The target is the protein component of ribonuclease P from a Geobacillus species, part of the enzyme that trims precursor tRNAs. The site spans several strands, the helices beside them and a few loop residues, mixing aromatic and aliphatic side chains with polar and positively charged ones.

The target's sequence is: MKKKYRIKKNKEFQEVFQRGTSMANRQFVIYMLDRPEQPYFRIGLSVSKKLGKAVVRNRIKRYIRQVFLEMKDDIMPQKDYVIIARLPVAEMTYFEVKKSLLHVLRKAGALKRDIK

The binder is a nanobody, and its starting sequence is: EVQLVESGGGLVQPGGSLRLSCAASRFIFGFHDMYWVRQAPGKGLEWVSQISADGGTTKYPDSVKGRFTISRDNAKNTLYLQMNSLRPEDTAVYYCAADILGVGPDSITPDHFYRGQGTLVTVSS

This is the structural model for those sequences.
Amino acid sequence: MKKKYRIKKNKEFQEVFQRGTSMANRQFVIYMLDRPEQPYFRIGLSVSKKLGKAVVRNRIKRYIRQVFLEMKDDIMPQKDYVIIARLPVAEMTYFEVKKSLLHVLRKAGALKRDIK
Amino acid sequence: EVQLVESGGGLVQPGGSLRLSCAASRFIFGFHDMYWVRQAPGKGLEWVSQISADGGTTKYPDSVKGRFTISRDNAKNTLYLQMNSLRPEDTAVYYCAADILGVGPDSITPDHFYRGQGTLVTVSS
């Protein structure tokens, strides 16, 4: 995933958490902040050490990044997204991660259109 | 905007007790693990308690274990720290904090934790 799609500064990550709106399901909490000057979205990931060892946490991060990459044309631009993985994600497959992320993004109004 | 507001600090004699409170607003309090951290004069930040989002798991470093008790009331969006058998080395500014980056207590910096302004606890004769 290209660097332009990643929140790079902890200050920006903090700002999304502090000032953004939130939506959650059983697997994810997302915070979203409008960035009208930015023609694309960016993501920041929070995967706690309690979800597992580094191999598990890196797999979860890879799954989340891959979902956003696959769906980049369907996810609302001009926003920063902070995605917090909850404990059940540690045991989920890619398909389960994708389904859950699309569910919470849809609830948040962050999808441009219906996804089959 | 998210706010964490600590209260309950003050001056207390060695062996005394204090109860700290932290009022949280405008974030999903019940979905976040919470911490009390402290900063003694001339020192860095030190975590002194951790509680899971649902309140079912607590952790303490050896320096305060048995003396401090963290709790939360998710219906009231409030975090607590009961501090007993206070010692002069417990003197510090105490902060309520959320670990929003998921780094855990081993890497406590302002960049990784969202925290309030703190409440001063002074333990002195």

Residues are numbered sequentially along each chain, not by an antibody scheme. Every structure here is modeled, and every verdict on binding is a prediction from those models rather than a measurement. Each variant is built on the current lead and compared with it. At first that is the starting design, which has no reliable placement on the target.

What happens with G102Y, in the binder's CDR3 loop? The calculation disfavors it, and the starting design stays. Tyrosine adds bulk and restricts a backbone that glycine leaves flexible, which may be the cost, but neither design is placed well enough for contacts to tell us.

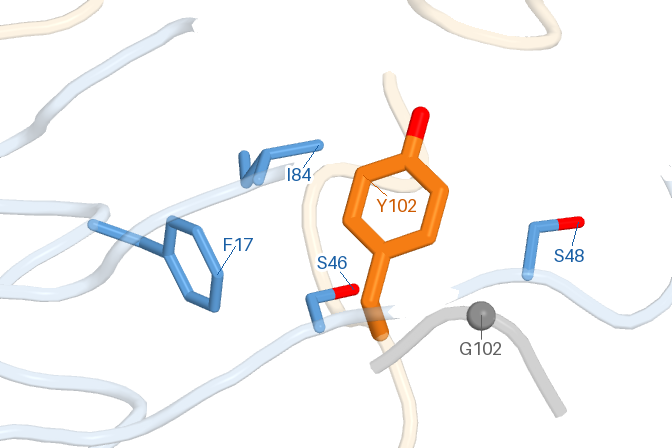
G102Y is shown with the old side chain in gray, the new one in orange, and target Phe17, Ser46, Ser48 and Ile84 in blue. The close-ups each come from a single predicted structure, whose polar contacts are dashed; only those that persist from model to model count as bonds in the text.

How does I100L, in the same loop, compare? It is expected to hurt and is set aside. Leucine matches isoleucine in size and greasiness but branches farther from the backbone, so shape may matter here, though there are no trustworthy contacts to check.

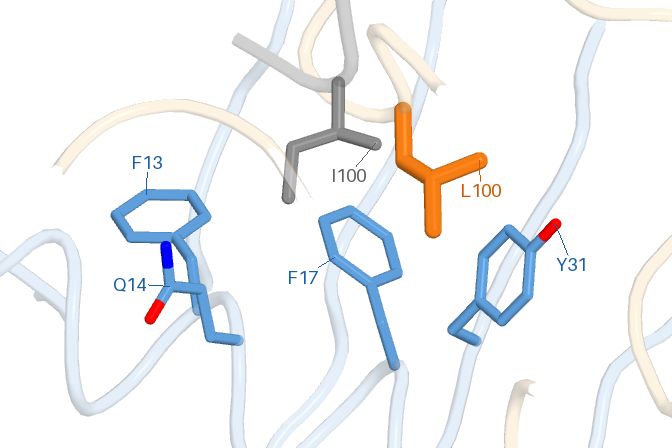
I100L is shown with target Phe13, Gln14, Phe17 and Tyr31.

What about I100V together with Y114E, both in CDR3? This pair is disfavored by the calculation, so neither is kept. One substitution shortens a hydrophobic side chain, and the other trades an aromatic ring for an acid. With both poses uncertain, we cannot divide the blame.

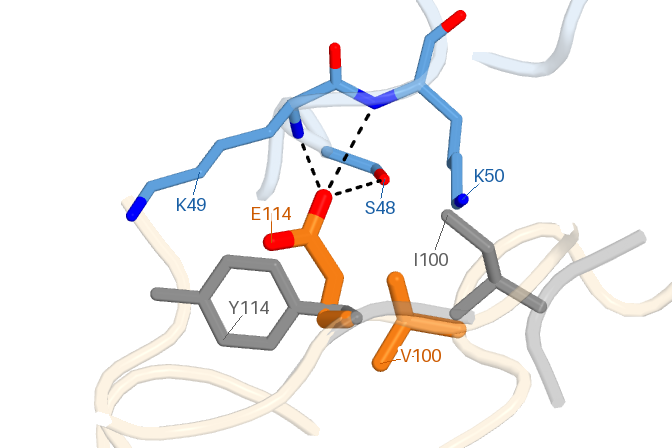
I100V and Y114E are shown near target Ser48, Lys49 and Lys50, with the old binder laid onto the new pose.

Suppose we combine F31N in CDR1 with L101Y in CDR3? The variant is expected to hurt, and the starting design remains the current lead. Both positions become more polar, one shrinking as the other grows, but no dependable pose exists to explain the result.

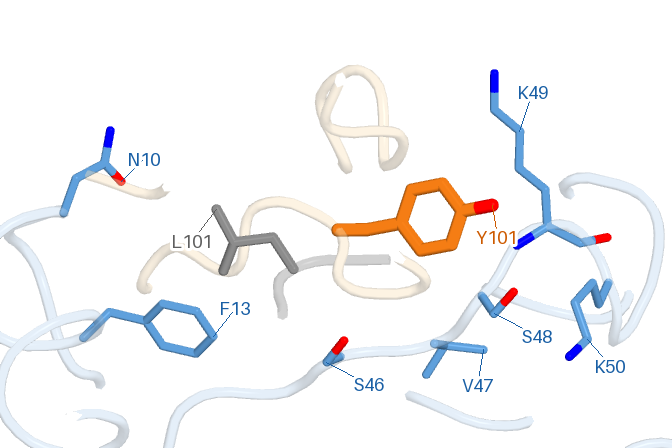
L101Y is shown with target Asn10, Phe13 and Ser46 through Lys50.

What does H112N do in CDR3? The calculation favors it, and this variant becomes the current lead. The binder now takes a credible pose, in which its Asn112 just grazes target Asn10 and Gln14. Such slight contact hardly explains the gain. Perhaps the smaller amide lets the loop settle against the helix more easily than a histidine ring does.

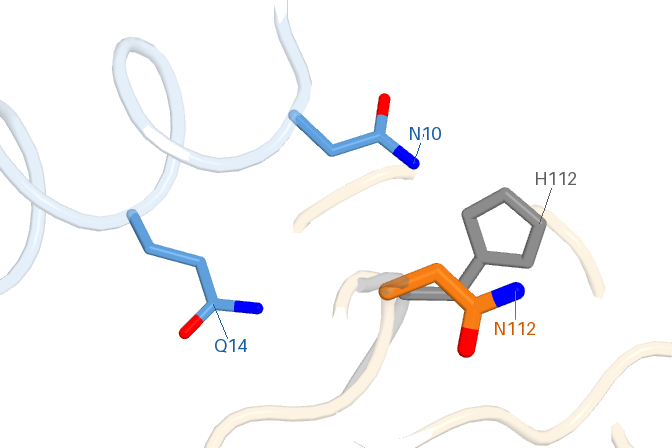
H112N is shown beside target Asn10 and Gln14.

With Asn112 in place, what follows from F31Y and D111E? The prediction is essentially unchanged, and neither is carried forward. Either ring at binder position 31 rests on target Ala24, Val29 and Arg86, and either acid at 111 makes a backbone hydrogen bond to target Gln14. Binder Ile28 gains contact with target Val29, and binder Asn112 a hydrogen bond to target Asn10, so added contacts need not mean a better design.

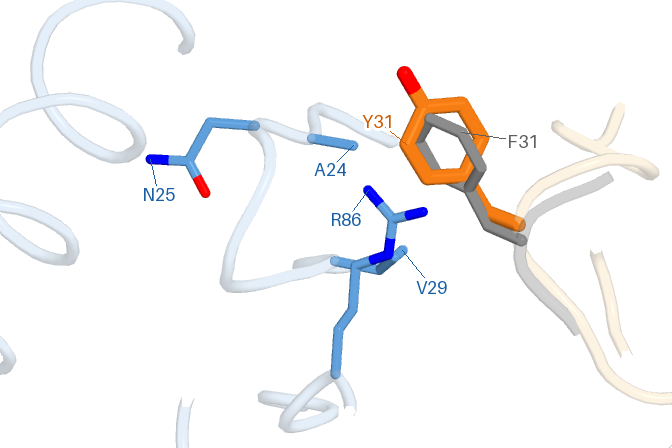
F31Y is shown with target Ala24, Asn25, Val29 and Arg86.

How do G102T and Y114R fare together in CDR3? They are strongly disfavored by the calculation and are dropped. In the current lead, Gly102 makes a backbone hydrogen bond to target Ser46, while Tyr114 lies against target Phe17 and Gln18 and hydrogen bonds to the latter. The variant has no reliable pose. Threonine may crowd the strand, or arginine may replace the ring poorly on an already basic target.

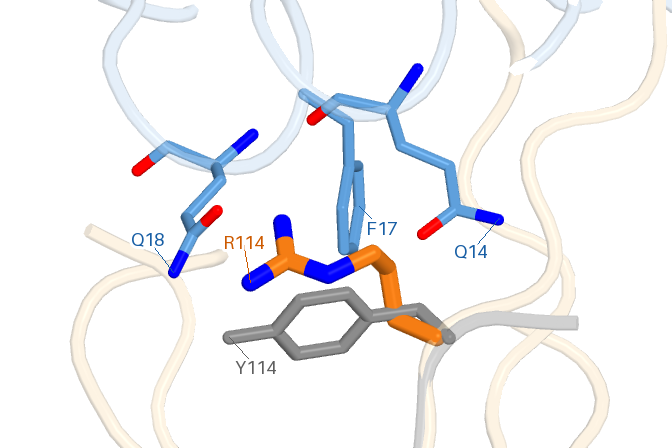
Y114R is shown with target Gln14, Phe17 and Gln18, with the variant laid onto the earlier design's pose.

What would you predict for I28T in CDR1? It is expected to hurt badly, and the current lead stands. Binder Ile28 sits against Ser22 on a target strand, and with threonine the binder's placement becomes uncertain. Both side chains branch at the same carbon, so lost hydrophobic bulk or added polarity is the likely cause, even beside a polar partner.

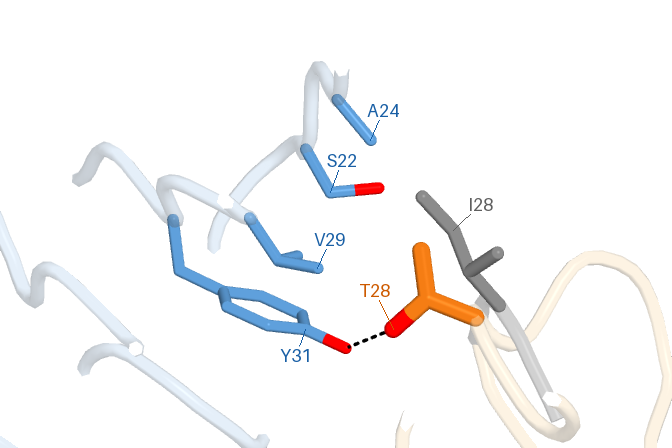
I28T is shown with target Ser22, Ala24, Val29 and Tyr31.

And if CDR3 takes L101W and G102S? The calculation disfavors this by a wide margin, so it goes no further. Binder Leu101 nestles against target Asn10 and Phe13, and both it and Gly102 form backbone hydrogen bonds to target Ser46. The variant cannot be placed with confidence, possibly because a larger side chain at either position keeps the loop from reaching the strand.

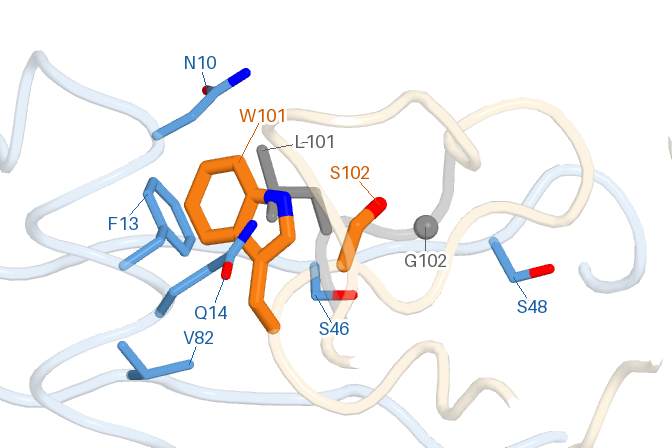
L101W and G102S are shown with target Asn10, Phe13, Gln14 and Ser46, with the variant laid onto the earlier design's pose.

What of L101D and G102A at those same positions? These too are expected to hurt greatly and are discarded. No convincing pose remains to preserve the contacts with target Asn10, Phe13 and Ser46. Aspartate is a poor substitute for leucine against an aromatic ring, and even alanine's methyl could obstruct a close backbone approach, but the two effects are not separated.

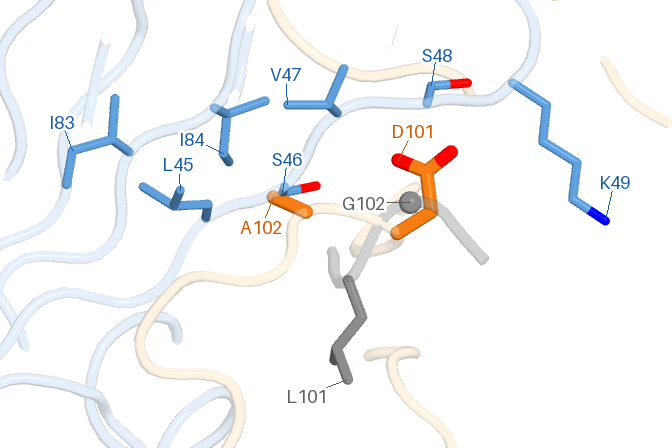
L101D and G102A are shown with target Leu45 through Lys49, Ile83 and Ile84, with the variant laid onto the earlier design's pose.

Where do D111A and F113D, which move an acid along CDR3, leave us? The variant is heavily disfavored by the calculation, and the current lead holds. Beforehand, binder Asp111 has a backbone hydrogen bond to target Gln14, which binder Phe113 only brushes. Afterward the pose is unreliable. Those modest contacts do not explain so large a loss, which may instead reflect a change in the loop's own shape.

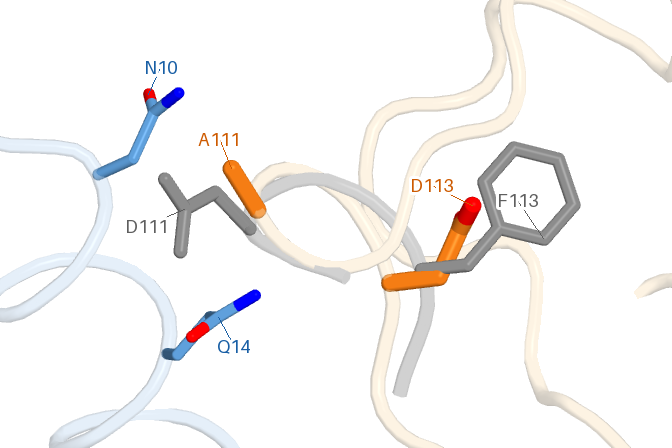
D111A and F113D are shown with target Asn10 and Gln14.

How does the binder respond to D33Q in CDR1? This substitution is expected to hurt a great deal, so aspartate stays. Binder Asp33 forms a salt bridge with target Lys50, whereas the glutamine variant finds no dependable placement. Glutamine can hydrogen bond but carries no charge, which suggests that the charge pairing is what counts.

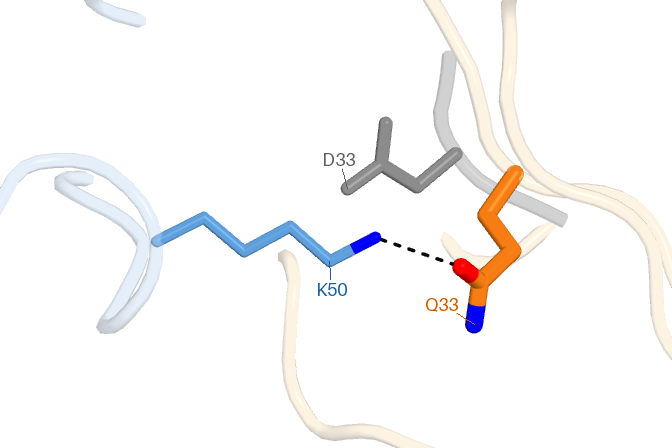
D33Q is shown beside target Lys50.

What comes of pairing I100M with V103Q in CDR3? The calculation strongly disfavors the pair, and neither is retained. Binder Ile100 presses on target Gln14 and Phe17 and has a backbone hydrogen bond to Ser46, while binder Val103 scarcely reaches target Lys49. The variant's pose is uncertain. Swapping a compact, well-seated isoleucine for flexible methionine is a plausible cause, though V103Q may contribute.

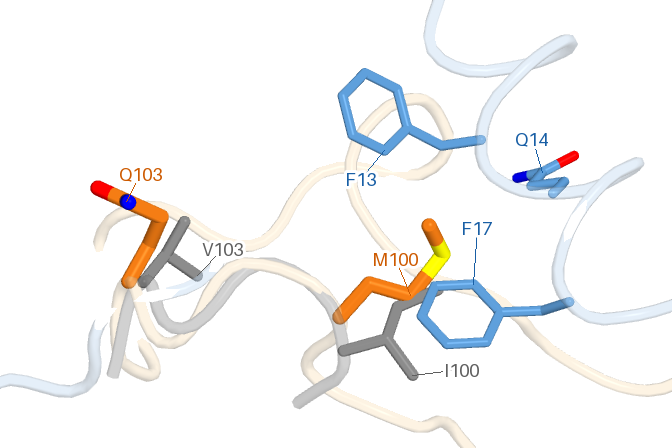
The I100M and V103Q variant is shown with target Phe13, Gln14 and Phe17.

What if CDR1 receives I28L and F31L? The variant is strongly favored by the calculation and becomes the current lead, with Asn112 retained. Binder Leu28 keeps the contact with target Ser22 and adds a backbone hydrogen bond to target Tyr31. Binder Leu31 still meets target Val29 but gives up the ring's contacts with Ala24 and Arg86.

Contacts shift in CDR3 as well. Binder Ile100 exchanges target Gln14 for Phe13, binder Leu101 picks up Gln14, and the backbone hydrogen bond to Gln14 passes from binder Asp111 to Asn112. The leucines seem to let both loops seat better, although neither can take the credit alone.

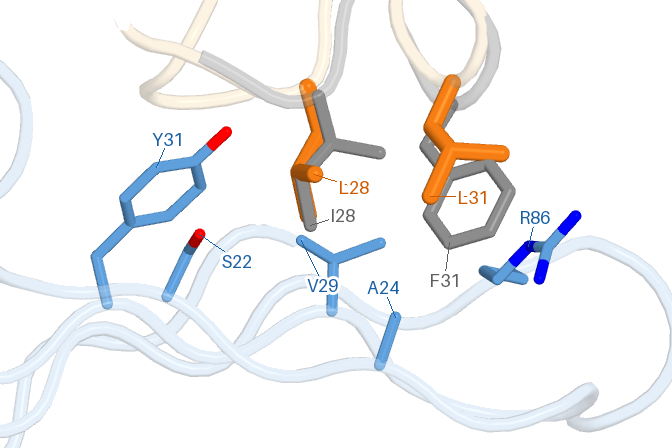
I28L and F31L are shown with target Ser22, Ala24, Val29, Tyr31 and Arg86.

From here, what do L31Y and I100Q bring? They are expected to hurt severely and are left behind. Binder Leu31 touches target Val29, and binder Ile100 lies against target Phe13 and Phe17 with its backbone hydrogen bond to Ser46, but the variant has no trustworthy pose. Since tyrosine at 31 is tolerated in an earlier variant, suspicion falls more on placing a polar amide against those phenylalanines.

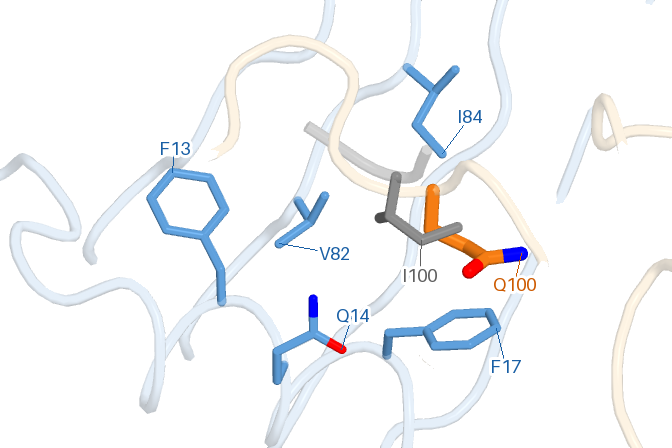
I100Q is shown with target Phe13, Gln14, Phe17, Val82 and Ile84.

How about L28S on its own? The calculation disfavors it sharply, so leucine stays. Binder Leu28 contacts target Ser22 and makes the backbone hydrogen bond to target Tyr31, and with serine the model no longer settles on a pose. Serine could in principle make the same backbone bond, so this result, like I28T, points to a need for hydrophobic bulk.

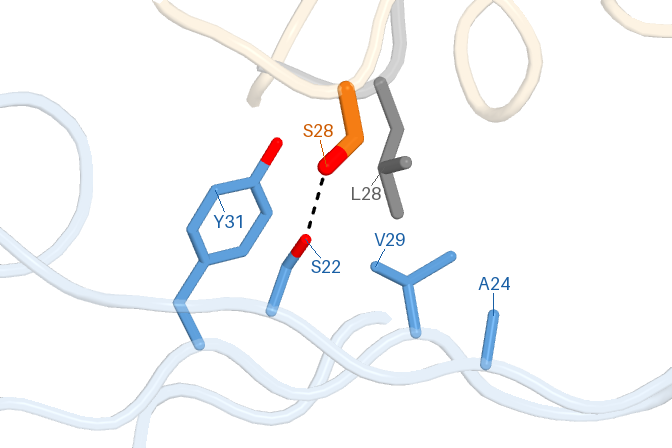
L28S is shown with target Ser22, Ala24, Val29 and Tyr31.

What is the effect of L31F with F113V? The combination is expected to hurt, and the current lead is unchanged. Binder Phe31 regains target Ala24 and Arg86 alongside Val29. Binder Val113 makes a backbone hydrogen bond to target Gln14, which Phe113 only skims, but binder Leu101 loses its contact with Gln14. The larger residue at 31 may seat the loops less well, though the valine could also be responsible.

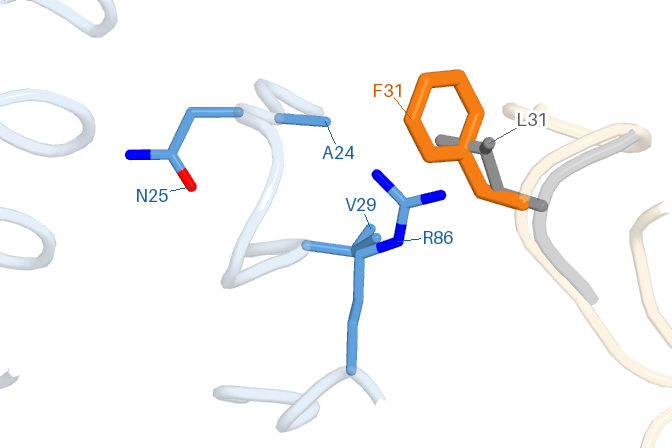
L31F is shown with target Ala24, Asn25, Val29 and Arg86.

The best design of the series therefore carries I28L, F31L and H112N. It is strongly favored by the calculation over the start, and its interface is modeled with confidence.

Its sequence is: EVQLVESGGGLVQPGGSLRLSCAASRFLFGLHDMYWVRQAPGKGLEWVSQISADGGTTKYPDSVKGRFTISRDNAKNTLYLQMNSLRPEDTAVYYCAADILGVGPDSITPDNFYRGQGTLVTVSS

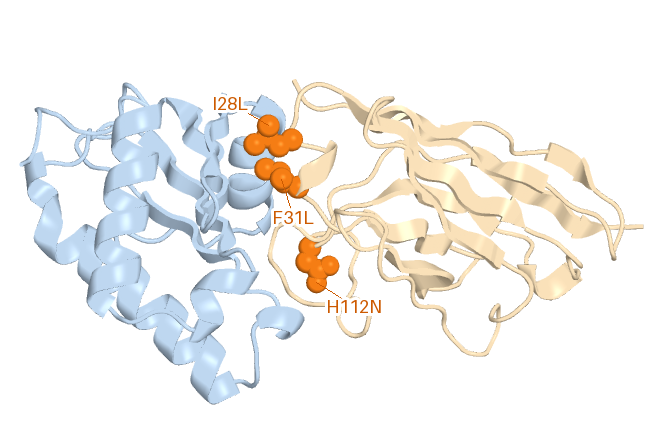
The whole final complex is shown with the target in pale blue, the binder in pale orange, and the I28L, F31L and H112N side chains as orange spheres.

So what does this target want from a binder? In CDR3, the predictions favor isoleucine at 100 against target Phe13 and Phe17, leucine at 101 against target Asn10, Phe13 and Gln14, and glycine at 102, with this stretch making backbone hydrogen bonds to target Ser46. They prefer asparagine to histidine at 112, beside target Gln14, and the best design keeps tyrosine at 114 against target Phe17 and Gln18. The evidence for 101 and 114 comes only from paired substitutions.

In CDR1, the predictions favor a sizable aliphatic residue at 28, with leucines at both 28 and 31 the best combination tried, and an acid at 33 facing target Lys50. Other modeled contacts are untested by substitution. Binder Phe27 rests on target Phe17 and Tyr31, and binder His32 hydrogen bonds to that tyrosine. From the binder's framework, Glu1 and Val2 engage target Phe17, Gln18 and Arg19, including a salt bridge from Glu1 to the arginine.

The predictions argue against small polar residues at binder position 28, losing the charge at 33, and adding bulk at 102. Even leucine is disfavored at 100, and, less certainly, so are polar or charged replacements at 100, 101 and 114, where the binder meets the target's phenylalanines.